Mutating a nanobody against a Thiohalobacter putative signal transduction protein

The surface this nanobody covers, on a putative signal transduction protein from Thiohalobacter, consists mostly of loops, with small contributions from strands and a helix. It offers exposed backbone, a hydrophobic patch and several charged side chains. Every structure and every effect on binding described here is a computed prediction, and none has been measured.

Target sequence: MPMNIGDIMTEEVMAIRMDDTLLTAHTLFKQLGFHHLLVVEERRLMGVLSDRDILRWIGPHLDTPAETRADLERMRRPVHQLMTRKPVTVTPDTAITYAGNLMLEQRVSCLPVVNDRGHPVGIVSWRDLLSAHVMLQQV

Starting nanobody: QVQLVESGGGLVQVGGSLRLSCVVSGSGFKINAIGWYRQAPGKRREMVADIINGVIIVYAGSVKGRFTISRDNAKKTSYLQMNNVKPEDTGVYYCRLESDGDYWGQGTQVTVSS

A model of the two together, with the target as the first chain:
């Protein structure tokens, strides 16, 4: 039985704006355990940001007792300076095997999911694909 | 015809709370996105919170952690829960709907007193 992205995608997604700071994004990654955030403006997908995209900008003492003003200042950069612009996307009707191959080909770990108007409707990760595969093996 | 009616505005003390409502009425419409904008005196209108396709939620940085947007599909109503309000939250709050077009409400005044 073929499964589509709409069957497995993450639908309750917090998004951020292009002018939000890396500190805001970092806080969301820590609090929610997400690895990716959608960047949205005027109801359109503008990009995607991963927790790995910001790793090189994190000051050595951020979130520690030794945290400095310089650590915080490094994180004031707007998200749009680091985000992946024009990310590869899929739709809810995309087959999961096609999306999996696309992730491998494009060397990405997640795909934003958009509708026919380009509005974001979710996100799918390689973990979502792996979970679906594991569930099918247990039948 | 689609109409948007905001309510729940008024005077609130700094640190207080208000809940705004936006009721969508009419026939033949689909709620593709619904959100809240505000306009302070002398400033341009800005996005406060938005729900896109019922699932993607975006907040302005100045309200994150203090405001919560929600909706009730059965009542075709969007809510904006405003907690820990600040003087800079004063302004006219407008509901914005995307359906077969882009629709705006008349607005409801929120005034935060110190």
């Amino acid at each position: 039985m073929p499964m589509n992205i709409g069957d497995i995608m993450t639908e309750e997604v917090m998004a951020i704006r292009m002018d939000d700071t890396l500190l805001t994004a970092h806080t969301l990654f820590k609090q929610l355990g997400f690895h990716h955030l959608l960047v949205v403006e005027e109801r359109r997908l503008m990009g995607v940001l991963s927790d790995r995209d910001i790793l090189r900008w994190i000051g050595p003492h951020l979130d520690t007792p030794a945290e400095t003003r310089a650590d915080l200042e490094r994180m004031r950069r707007p998200v749009h300076q680091l985000m992946t612009r024009k990310p590869v996307t899929v739709t809810p009707d995309t087959a999961i095997t096609y999306a999996g191959n696309l992730m491998l080909e494009q060397r990405v770990s997640c795909l934003p999911v958009v509708n026919d108007r380009g509005h974001p409707v979710g996100i799918v990760s390689w973990r979502d694909l792996l979970s679906a595969h594991v569930m099918l093996q247990q039948v | 015809q689609v109409q948007l009616v905001e309510s729940g505005g008024g005077l609130v003390q700094v640190g207080g709370s208000l809940r705004l409502s936006c009721v969508v009425s009419g026939s033949g419409f689909k709620i593709n996105a619904i959100g809240w904008y505000r306009q302070a005196p002398g400033k341009r209108r800005e996005m406060v919170a938005d729900i896109i396709n019922g699932v993607i939620i975006v907040y302005a940085g100045s309200v994150k952690g203090r405001f919560t947007i929600s909706r009730d599909n059965a009542k075709k109503t969007s809510y904006l829960q405003m907690n820990n309000v600040k003087p800079e939250d004063t302004g006219v709050y407008y509901c914005r709907l995307e359906s077969d077009g882009d629709y705006w409400g008349q607005g409801t005044q929120v005034t935060v007193s110190s």

Residues are numbered sequentially along each chain, not by an antibody convention. At the outset, the binder's CDR2 runs along target residues V13 to R17 and meets the target's V40, P120 and V121. CDR1 and CDR3 face a charged group of target residues, E42, R43 and R117. Each mutant is made from, and compared with, the best design so far, called the template.

1. Mutant: I57L with L97K; predicted classification: strongly affinity-reducing. In the template, I57 of CDR2 forms backbone hydrogen bonds with target V13 and A15, while L97 of CDR3 only grazes target R43. The mutant cannot be placed reliably on the target. Losing a beta-branched side chain may loosen the extended CDR2 backbone, or lysine may be repelled by the arginine, but the two effects cannot be separated. The template is unchanged.

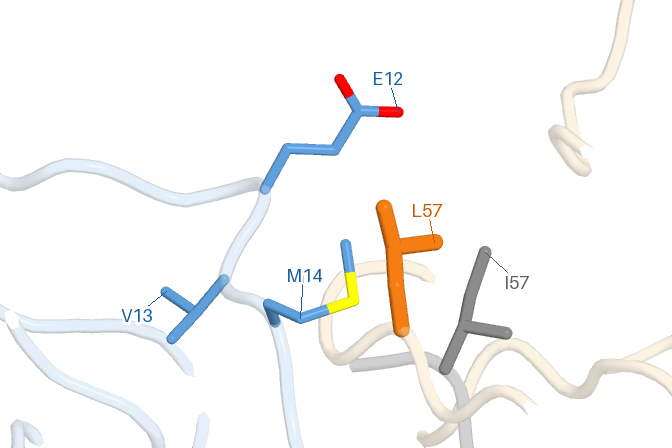
I57L beside target E12, V13 and M14, with the old side chain in gray, the new one in orange and target residues in blue. These views use one predicted model apiece and draw its polar contacts as dashes; some don't hold up in repeat predictions, and the text doesn't count them.

2. The N53L change is predicted to hurt binding severely. In CDR2, N53 hydrogen-bonds to target N115 and the backbone of P120, and rests against target V121. Leucine is similar in size, but its side chain cannot hydrogen-bond, which probably explains why no dependable complex emerges. The template keeps N53.

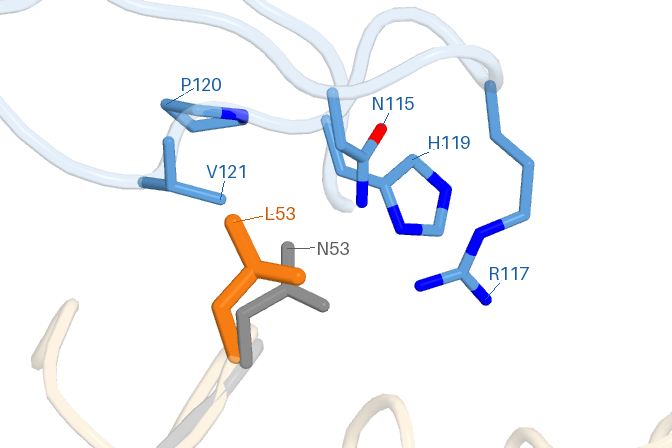
N53L laid onto the template's pose, with target N115, R117, H119, P120 and V121.

3. Against the template, the N32D mutant ties on predicted affinity. The CDR1 asparagine lies against target R117, and aspartate turns that contact into a salt bridge. Binder S99 also gains a backbone hydrogen bond to the same arginine. These contacts look favorable and do not explain the tie. The mutation is not kept.

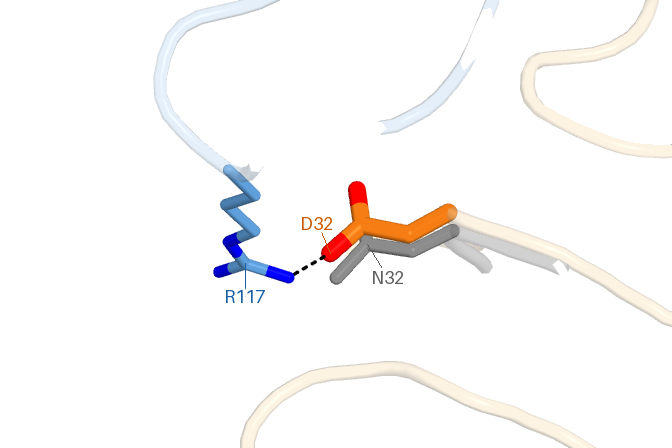
N32D beside target R117.

4. Mutant: I52P; predicted classification: strongly affinity-reducing. I52 of CDR2 leans on target R43, and with proline there the binder's position becomes uncertain. Proline removes a backbone NH and restricts the chain's geometry, so it may distort the start of the CDR2 loop. The template keeps I52.

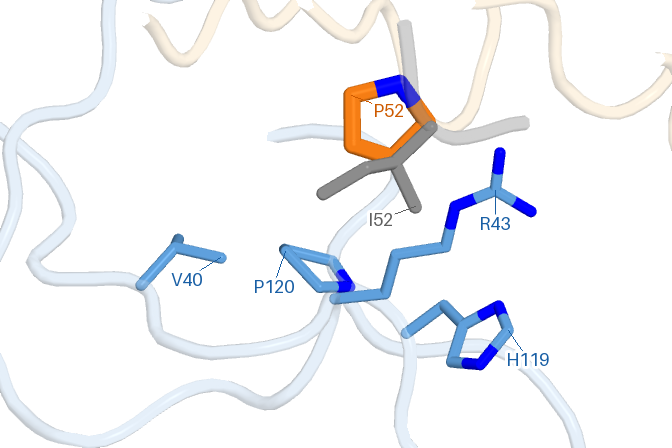
I52P with target V40, R43, H119 and P120.

5. The combined A33S and V55G change is predicted to help binding. In CDR1, serine touches target R43 as alanine did. In CDR2, glycine gives up valine's contacts with target E11 and V121 but retains the backbone hydrogen bond to target V13. Elsewhere, binder I52 gains contact with target V40, and binder E98 loses its salt bridge to target R43. Glycine may let the loop settle more comfortably, although neither mutation can be credited alone. This mutant becomes the template.

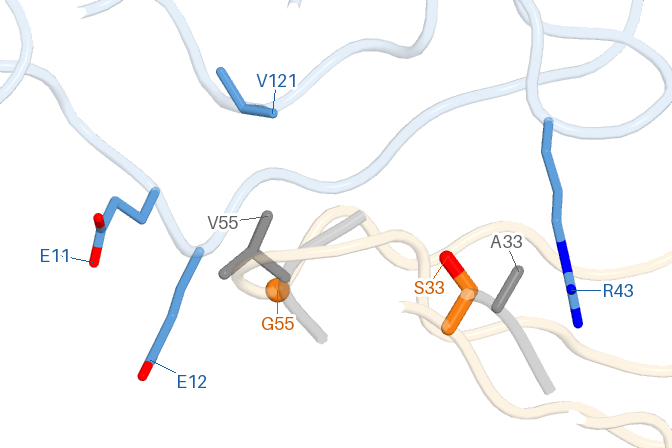
V55G and A33S with target E11, E12, R43 and V121.

6. Against the template, the mutant carrying I56R and Y59N loses heavily on predicted affinity. Both CDR2 positions make hydrophobic contacts in the template, I56 with target P120 and V121, and Y59 with target M14. The mutant has no convincing bound arrangement. Placing a charge on a nonpolar patch and taking an aromatic ring away from methionine are both plausible causes. Neither mutation is kept.

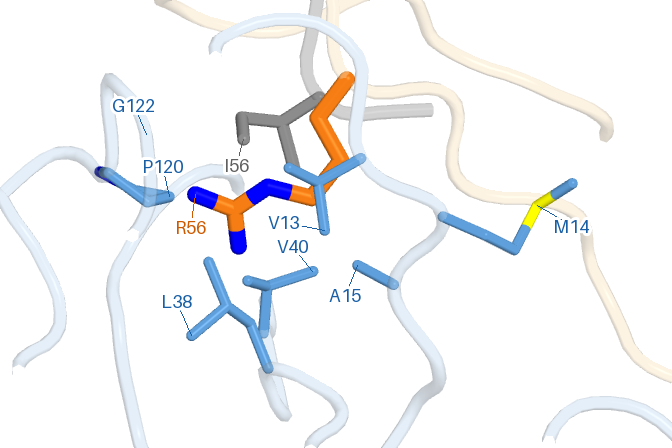
I56R laid onto the template's pose, among target residues including V13, L38, V40 and P120.

7. Mutant: N32D, now alongside S33 and G55; predicted classification: affinity-enhancing. In this template N32 only brushes target R117, whereas aspartate forms a salt bridge with it. The same bridge brought no advantage in mutant 3, perhaps because asparagine already made a fuller contact there. The value of a mutation can thus depend on the rest of the sequence. D32 joins the template.

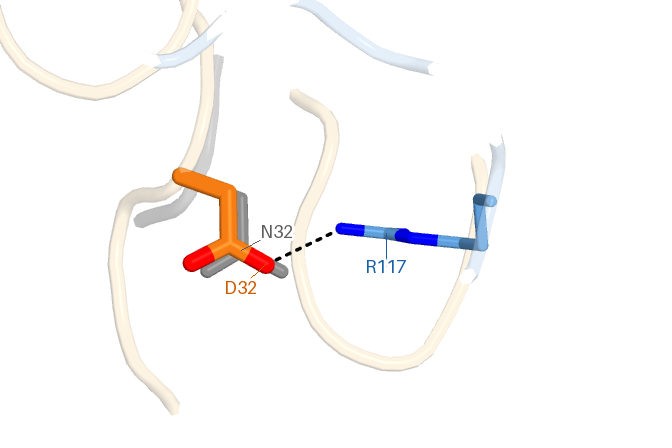
N32D and target R117.

8. The combined S33D and G54L change is expected to hurt binding greatly. Binder S33 sits against target R43, and G54 of CDR2 lies at the fringe of target E11 and E12. Aspartate might seem a natural partner for the arginine, yet no reliable complex is obtained. The carboxylate may fit poorly among the binder's other acidic residues, or leucine may strain a turn suited to glycine. Both mutations are discarded.

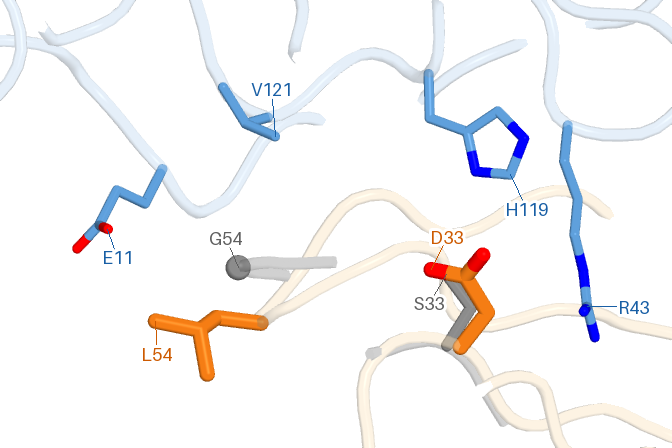
S33D and G54L with target E11, R43, H119 and V121.

9. Against the template, the mutant carrying G54S and R96A loses on predicted affinity. R96 of CDR3 forms a salt bridge with target E42, although it also lies near the like charge of target R43. Alanine removes both interactions and preserves a backbone hydrogen bond to R43. Binder S54 now contacts target E11, and binder I56 gains target V13 and L38. The lost salt bridge may outweigh these gains, but replacing the glycine could also be costly. The template stands.

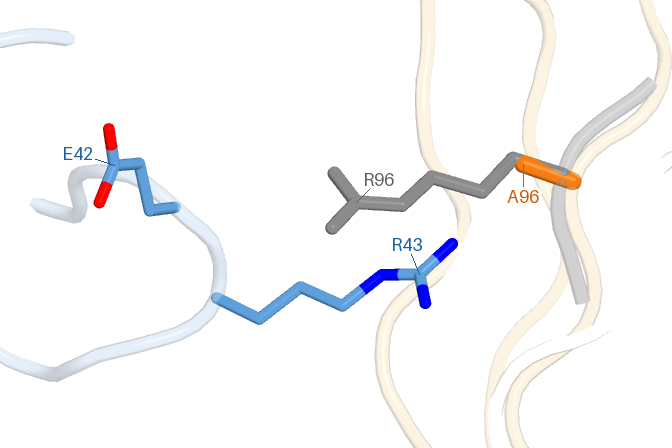
R96A beside target E42 and R43.

10. Mutant: G55K; predicted classification: affinity-reducing. Lysine keeps the CDR2 backbone hydrogen bond to target V13 and adds contacts with target M9, E11 and V121. Binder I56 also reaches target V13, and binder E98 regains its salt bridge to target R43. The added contacts do not account for the loss; possibly the loop adopts its shape more easily without a side chain here. G55 stays.

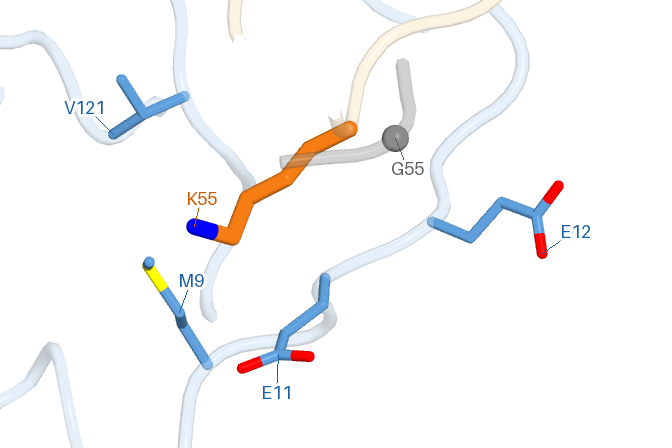
G55K with target M9, E11, E12 and V121.

11. The combined S33Q and E98Y change is predicted to hurt binding badly. In the template, S33 touches target R43, and E98 of CDR3 pairs with the charge of target R117. The mutant finds no trustworthy position on the target. Tyrosine cannot form the salt bridge, and glutamine may crowd the space that serine occupies, so either could be responsible. Neither is kept.

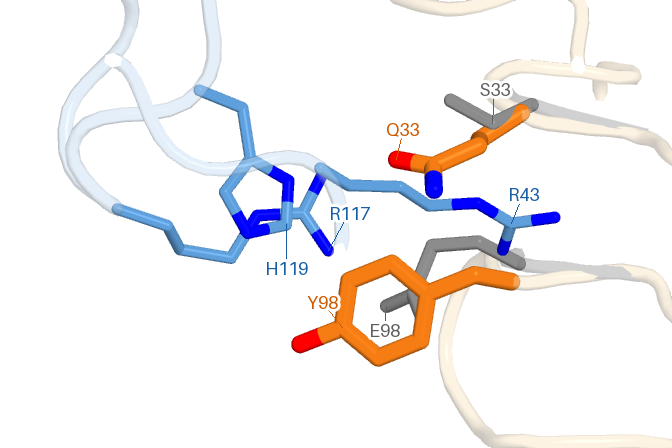
E98Y and S33Q laid onto the template's pose, with target R43, R117 and H119.

12. Against the template, the E98A mutant loses on predicted affinity by a wide margin. Alanine removes the carboxylate that pairs with target R117, and the complex is no longer well defined. Because this single mutation adds no bulk, it suggests that the negative charge matters, and that its loss could suffice to explain mutant 11. The template is unchanged.

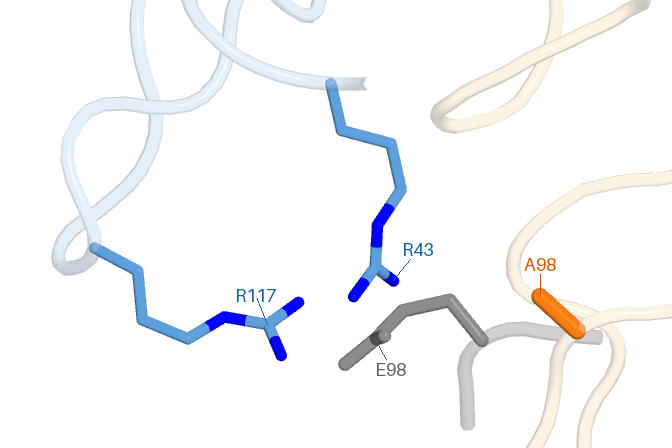
E98A beside target R43 and R117.

13. Mutant: N53F; predicted classification: strongly affinity-reducing. Phenylalanine maintains contact with target V121 and adds target H119, but the hydrogen bond to the backbone of target P120 disappears. So does the backbone bond between binder G55 and target V13. Together with N53L, this suggests that hydrophobic contact cannot replace the polar anchoring that asparagine gives CDR2. N53 stays.

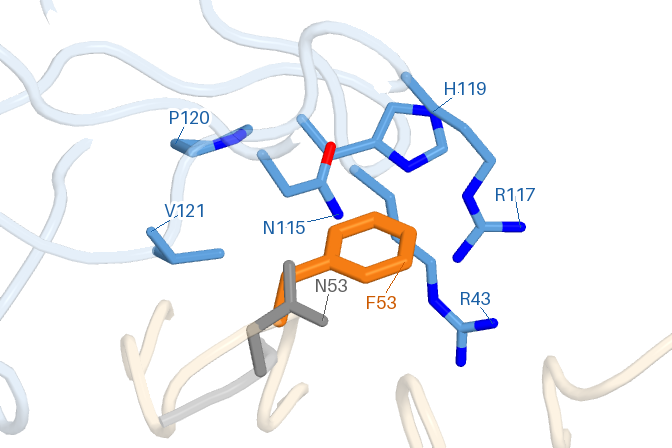
N53F among target residues including N115, H119, P120 and V121.

14. The combined L97V and E98D change is predicted to help binding. Both CDR3 side chains become shorter, yet V97 still only skims target R43, and D98 retains the salt bridge with target R117. The contacts do not explain the gain, and it cannot be assigned to either mutation. The result does fit a preference for an acid at binder position 98. This mutant becomes the template.

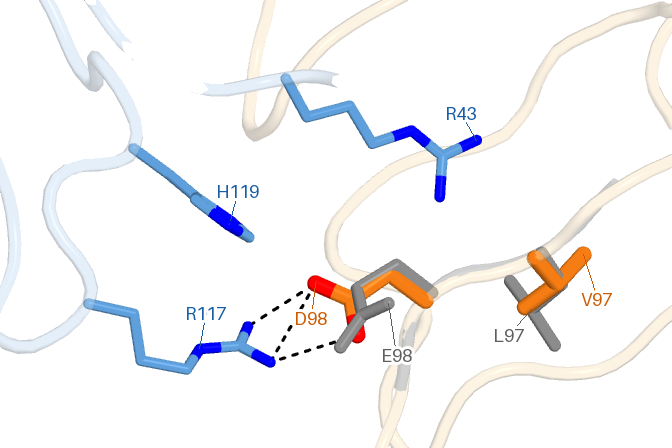
E98D and L97V with target R43, R117 and H119.

15. Against the template, the D50Q mutant loses sharply on predicted affinity. D50 of CDR2 lies against target R43 and forms a salt bridge with it. With the longer, uncharged glutamine, no credible binding mode is found, which suggests that this charge pair helps to position the nanobody. The template keeps D50.

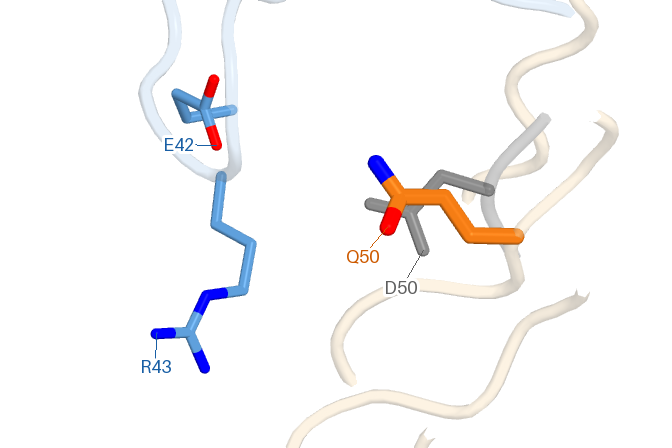
D50Q beside target E42 and R43.

The best design is mutant 14, which carries N32D, A33S, V55G, L97V and E98D. Its interface is modelled with confidence, and it is predicted to bind far better than the starting nanobody.

Final sequence: QVQLVESGGGLVQVGGSLRLSCVVSGSGFKIDSIGWYRQAPGKRREMVADIINGGIIVYAGSVKGRFTISRDNAKKTSYLQMNNVKPEDTGVYYCRVDSDGDYWGQGTQVTVSS

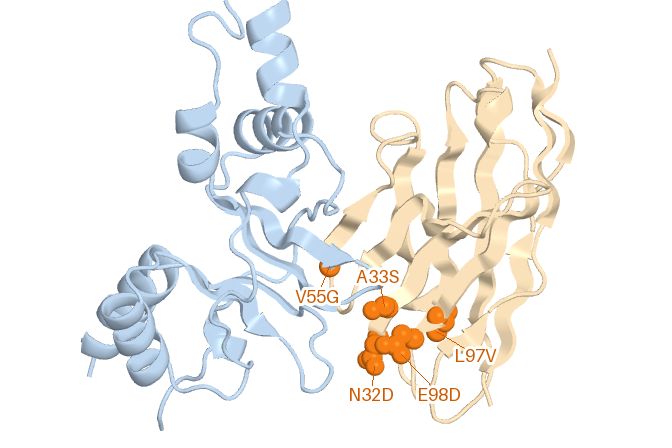
The whole final complex, with the target in pale blue, the binder in pale orange and the side chains that differ from the start as orange spheres.

The predictions favor a binder that meets the target's arginines with acidic side chains: D50 for target R43, and D32 and D98 for target R117. Basic residues complete the pattern, with binder R96 opposite target E42 and framework K64, which is untested, opposite target D20.

In CDR2, the favored design hydrogen-bonds through N53 to the backbone of target P120, and through the backbone of G55 and I57 to target V13 and A15. Its hydrophobic I52, I56, V58 and Y59 cover the patch around target M14, L38, V40 and V121. Small residues at binder positions 33, 54 and 55 accompany the best results, although the evidence for 33 and 54 comes only from paired mutations.

The predictions argue against neutralizing binder position 50 or 98, and against proline at 52, a hydrophobic residue at 53 or lysine at 55. Paired mutations also suggest caution in altering binder positions 56, 57, 59 and 96. On this surface, preserving charge pairs and hydrogen bonds to the backbone appears more valuable than simply adding contacts.